Reshaping a nanobody against a flavoprotein domain

The starting design was a 121-residue nanobody modelled against a CO dehydrogenase flavoprotein C-terminal domain-containing protein from a Desulfobacteraceae bacterium. It rested on the target's helices, with CDR3 running along a strand. All structures and changes in binding described here were computed, not measured.

Target: MQQTEVLTQIKIPKMVPHTGMAFQKIGRVAQDIAVANAAALLVMDKKVCRKCVLAVGAVAPVPLRLKNIEKFIEGEEISPGLLDKVGNMVQEEVSPITDVRSTKEYRRMVIGVLVKRAIKQALSSLD

Starting nanobody: QVQLVESGGGLVQAGDSLRLSCAASGLTPSIDFLGWFRQAPGREREFVASINLDDGIRYGTDSVKGRFAISRDNAKNTMYLQMNSLKPEDTAVYYCAAIELPQGGPPRHYWGQGTQVTVSS

A model of the two together, with the target as the first chain:
């Protein structure tokens, strides 16, 4: 009887990078409200970020990849201090407009918060 | 309910300093940051400074950077705006605000009543 042969081929997968994704959006309104969104994708190897994709939209006609920030994150552990630096870097890399409802400075602040939230949410969604 | 009460406004001379206070109560976990806005006559309300619940700080314009400092005393549920080297262009009603950024919805602002700051030359 060959029942034991069926069970000898169970392989335990190697530790693979975990992937997390998140999308954050502030909706469109007619009042004094900023419209912005942010997306994050993280591939993690334990506590270290192996790949980071960050994009922001609705702060200009063209969606923007935050490639300098992606490189800043890759190879690092994502700590609260790193996230604070990322929030500041985002504000320098975006080019929002001022309209009758909000200033570009307010939109910079909102986008910084959304990117940090997207990264935190992507981390919590691993597995 | 969220309640915000500003104080510390007044009439001062150019070059003077002034400290605004905002007493906050009823803050919920959904509040993303506290901030200061100002509105000069005939102008739109503009963002001055914000502080999030992790004490990250943002300033709204280059004209206030280095002159204004936002801070928070969590034990007293009070936010402050220290305003140094005041200029006549800083004359405005100053509002404190609590701000939510709900996923998929518009930002929500909870406003205080405002406190007048007048800077004479």

Numbering is sequential along each chain, and all mutations were in the nanobody. Its F33, F37, F47 and L101 lay against a largely hydrophobic patch comprising target I26, Y106, M109, V110 and V113. Nanobody D32 formed a salt bridge with target R117, while Q103, G104 and G105 hydrogen-bonded to the target backbone at F23, K25 and G27.

The first step changed D to N at position 32, L to Y at 101, P to L at 102 and H to I at 109. The predicted interface was far less stable, and no reliable pose emerged. Losing the charge that paired with target R117, or the histidine that bonded to target Y106, may have contributed.

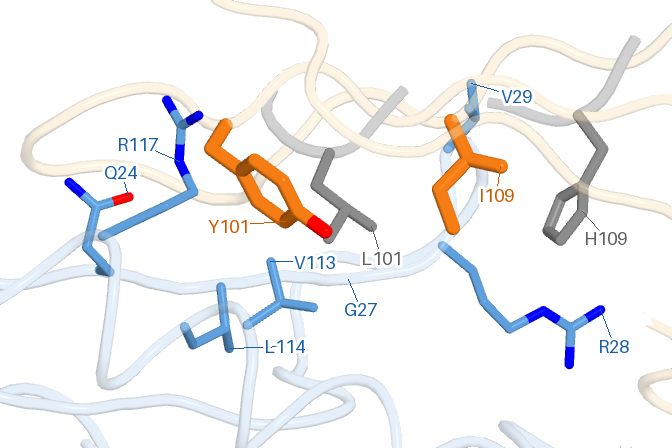
Mutations at 101 and 109 near target R28, V113 and R117, with old side chains gray, new ones orange and target residues blue. The close-ups each come from a single predicted structure, whose polar contacts are dashed; only those that persist from model to model count as bonds in the text.

The second step changed F to Y at position 33, I to P at 99, P to L at 102 and P to I at 106. Against the starting design, this variant ranked far lower for predicted binding. Its placement was uncertain, but a hydroxyl at 33 might suit the greasy target M109 and V113 poorly.

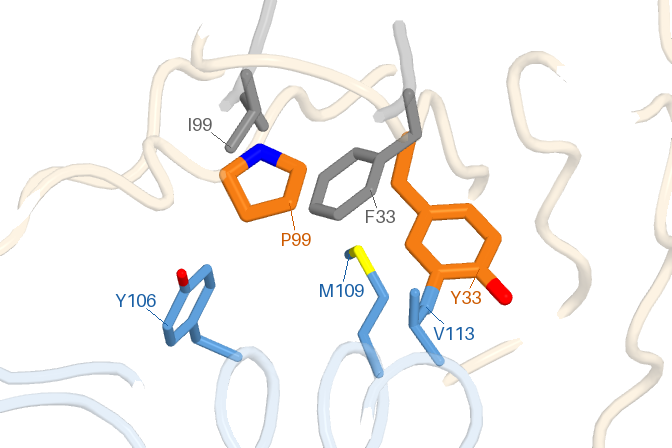
F to Y at 33 and I to P at 99, with target Y106, M109 and V113.

The third step changed R to T at position 58 and P to E at 107. The pair greatly boosted predicted binding and was carried forward. T58 gave up arginine's packing against target Q91 and M109. Where proline had rested on target I26, E107 formed a salt bridge with R28, hydrogen-bonded to Y106 and took over the backbone bond to G27. Nanobody D55 also gained a salt bridge to target K116. Neither mutation was tested alone.

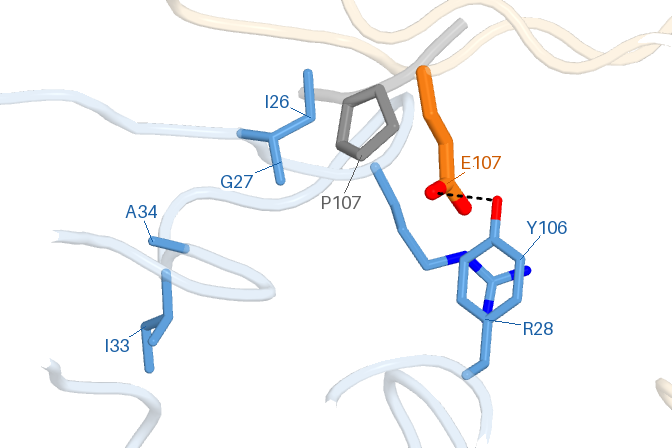
P to E at 107, with target I26, G27, R28 and Y106.

The fourth step changed I to R at position 57, G to L at 105, E back to P at 107 and R to I at 108. Modelling suggested enhanced recognition, and this became the best design so far. R57 kept isoleucine's packing on target G87 and N88 and added hydrogen bonds to N88 and the D84 backbone, plausibly offsetting its nearness to the positive K116. L105 now supplied the backbone bond to target G27, while P107 traded the salt bridge for packing on I26. Position 108 made no lasting contact before or after.

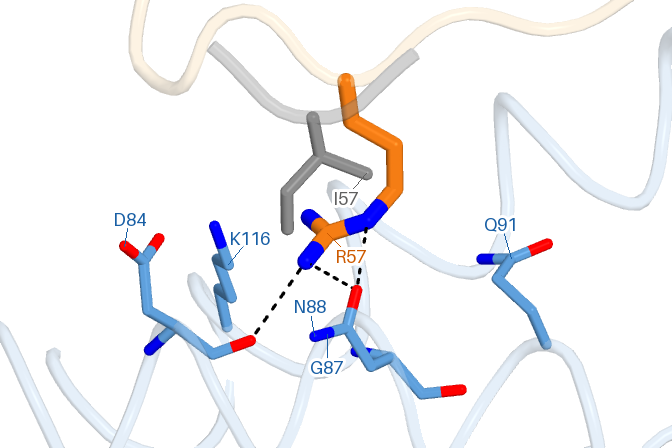
I to R at 57, with target D84, G87, N88 and K116.

The fifth step changed S to N at position 50 and D to Y at 55. Predicted binding was sharply diminished, and the nanobody could not be placed with confidence. S50 had only grazed target M109, whereas D55 had carried a charge for target K116 that tyrosine lacked.

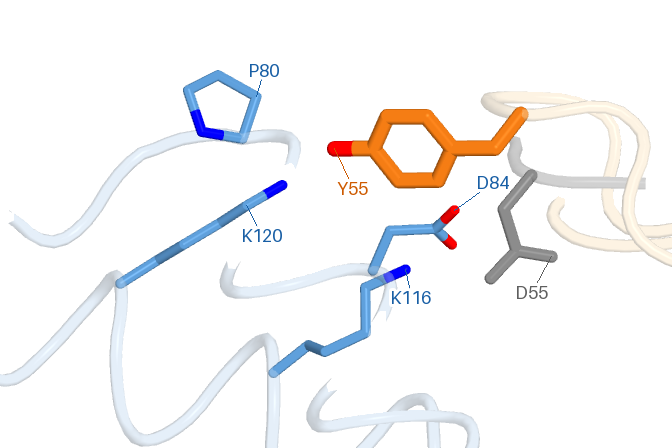
D to Y at 55, with target D84, K116 and K120.

The sixth step changed F to I at position 33, L to F at 101, G to Q at 104 and H to L at 109. The modelled interface was much less stable, with no dependable pose. Both F33 and L101 had met target V113, and their replacements were also hydrophobic, so shape may have mattered.

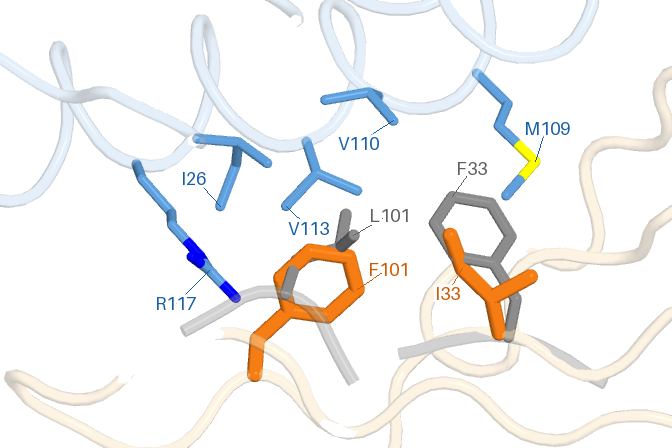
Mutations at 33 and 101, laid onto the earlier pose beside target I26, M109 and V113.

The seventh step changed Q to P at position 103 and P to Y at 106. Against the best design so far, the variant ranked lower for predicted binding. The new tyrosine spread across target G27, R28 and V29, where proline had covered R28. However, P103 lost glutamine's hydrogen bonds to the target F23 and K25 backbone, which perhaps outweighed the added packing.

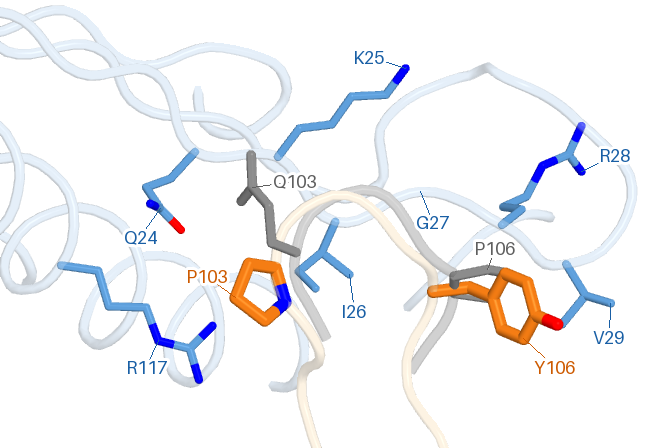
Q to P at 103 and P to Y at 106, along target Q24 to V29.

The eighth step changed S to A at position 50, D to E at 55, Y to P at 59 and P to S at 107. Together they severely impaired predicted binding. E55 lost the salt bridge to target K116 yet stayed near the negative D84. P59 gave up tyrosine's hydrogen bond to target Q91 and its packing on R108 and M109, and S107 only brushed target I26 and Y106.

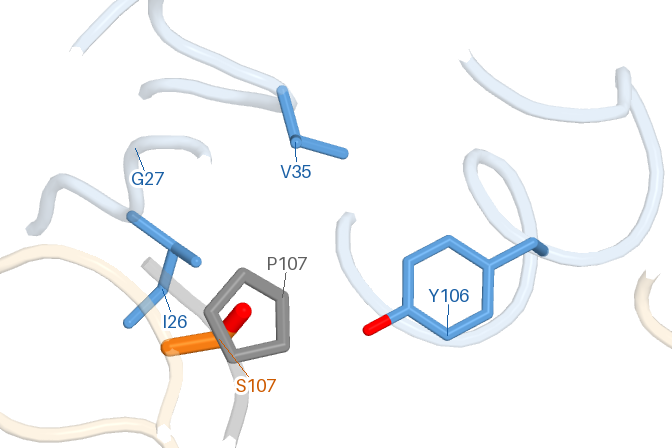
P to S at 107, with target I26, G27 and Y106.

The ninth step changed N to H at position 52, D to Y at 55, R to L at 57 and Y to R at 59. Modelling suggested greatly hindered recognition and gave no trustworthy pose. Leucine could not supply R57's side-chain hydrogen bonding, and R59 may have been repelled by target R108.

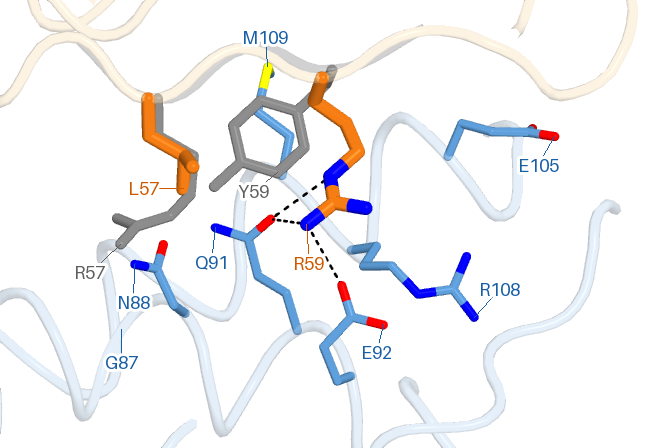
R to L at 57 and Y to R at 59, with target N88, Q91 and R108.

The tenth step changed S to D at position 50, D to N at 54, D to L at 55 and Y to F at 59. Predicted binding fell steeply, leaving the pose unresolved. The variant lacked both the charge for target K116 and the hydroxyl near Q91, and may have buried an acid beside M109.

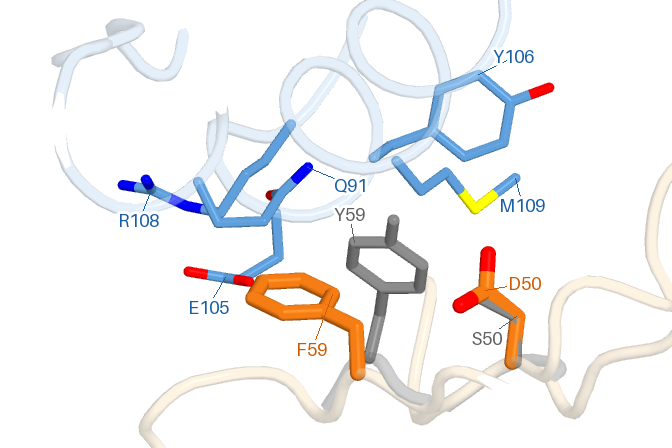
Mutations at 50 and 59, laid onto the earlier pose near target Q91 and M109.

The eleventh step changed F to D at position 33 and G to K at 104. The computed interface was far less stable. K104 kept the backbone bond to target K25 and added packing there, but D33 scarcely reached target M109 and V113, and nanobody R57 lost its hydrogen bonds. Replacing a ring with a charge on a hydrophobic patch seemed the likelier cause.

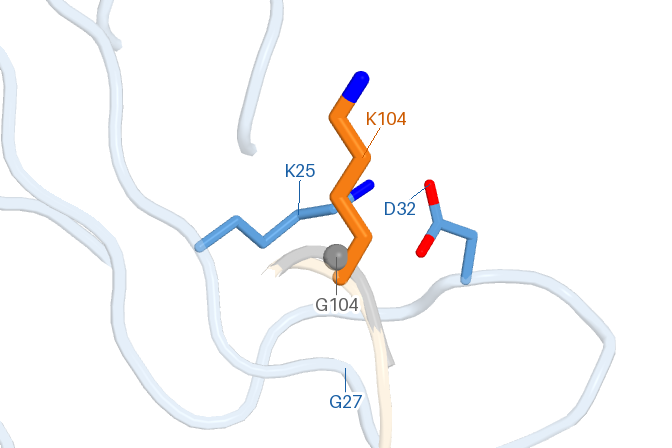
G to K at 104, with target K25 and G27.

The twelfth step changed R to F at position 57, Q to P at 103, L to G at 105 and P to E at 107. Compared with the best design so far, it ranked far lower for predicted binding and had no credible pose. G105 and E107 had coexisted in the third step, so suspicion fell more on the loss of the hydrogen-bonding R57 and Q103.

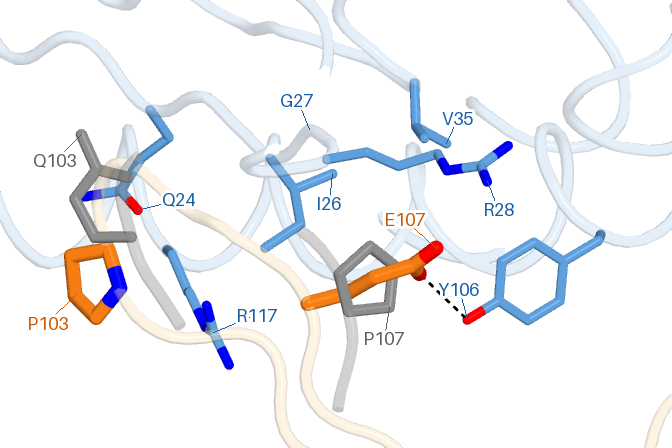
Q to P at 103 and P to E at 107, with target Q24, R28 and Y106.

The thirteenth step changed Y to S at position 59 and P to L at 102. This pair impaired predicted binding. Position 102 stayed marginal, but S59 lost the hydrogen bond and packing at target Q91, R108 and M109. Nanobody R57 and I99 also shed contacts, suggesting that the tyrosine had helped seat its neighbours.

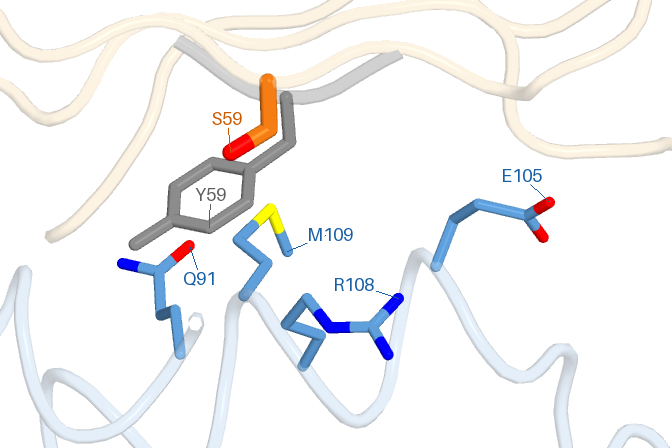
Y to S at 59, with target Q91, R108 and M109.

The fourteenth step changed L to V at position 105 and P to V at 106. Modelling suggested poorer recognition. V105 kept the backbone bond to target G27, but V106 lost proline's packing on target R28, and nanobody F37 slipped off target Y106. Proline's rigidity may have helped hold the loop.

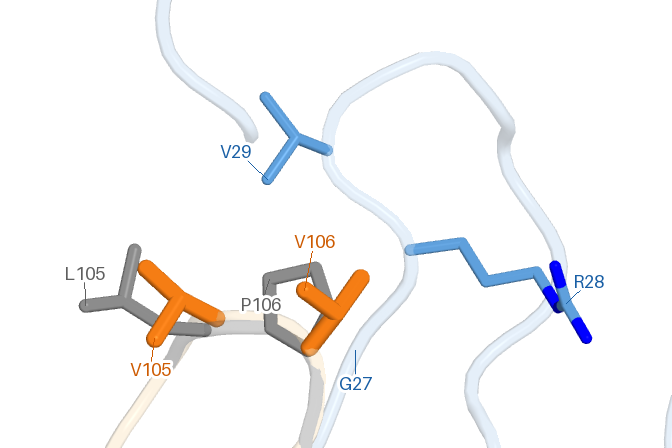
Valines at 105 and 106, with target G27, R28 and V29.

The fifteenth step changed P to Y at position 106 and P to K at 107. Predicted binding was greatly diminished, and no convincing pose was found. The prolines had covered target R28, I26 and Y106, and lysine may have brought an unwelcome positive charge near R28.

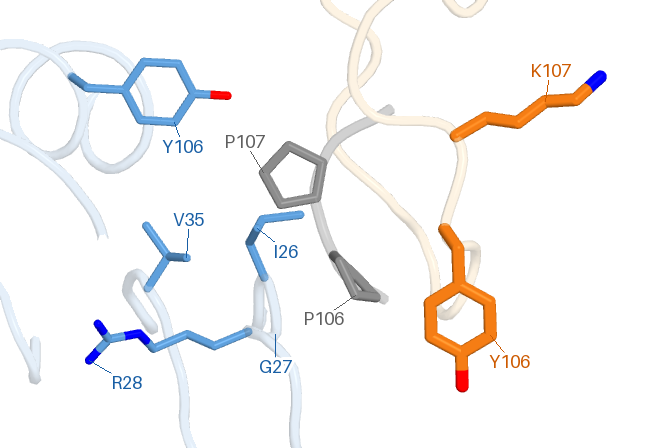
Mutations at 106 and 107, laid onto the earlier pose near target I26, R28 and Y106.

The best design overall came from the fourth step and differed from the start by R57, T58, L105 and I108. Its predicted binding was far better than the starting design's, with moderate confidence in the interface.

Final nanobody: QVQLVESGGGLVQAGDSLRLSCAASGLTPSIDFLGWFRQAPGREREFVASINLDDGRTYGTDSVKGRFAISRDNAKNTMYLQMNSLKPEDTAVYYCAAIELPQGLPPIHYWGQGTQVTVSS

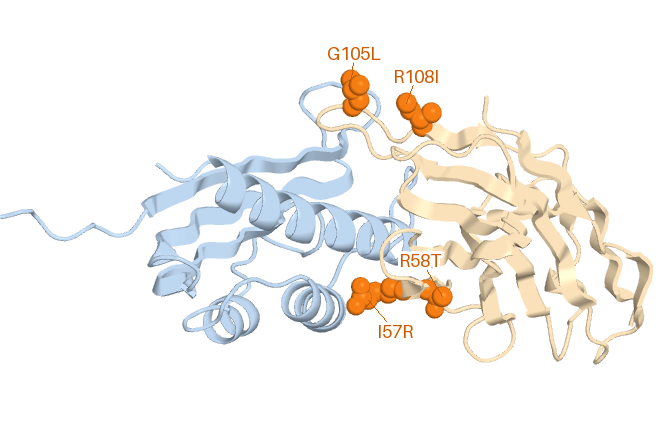
The final complex, with target pale blue, nanobody pale orange and side chains that differ from the start as orange spheres.

Because mutations always came in groups, preferences at single positions remained inferences. The predictions favored nanobody F33, F37, F47 and L101 over the target's hydrophobic patch, with aspartates at 32 and 55 facing target R117 and K116. They favored side chains that both packed and hydrogen-bonded: R57 at target N88, Y59 at Q91 and Q103 along the strand. Backbone bonds from 104 and 105 continued along that strand, followed by proline at 106 and either proline or, in one setting, glutamate at 107. The changes to avoid, by these predictions, were charge on the hydrophobic patch, loss of the aspartates or of Y59, and proline at 103.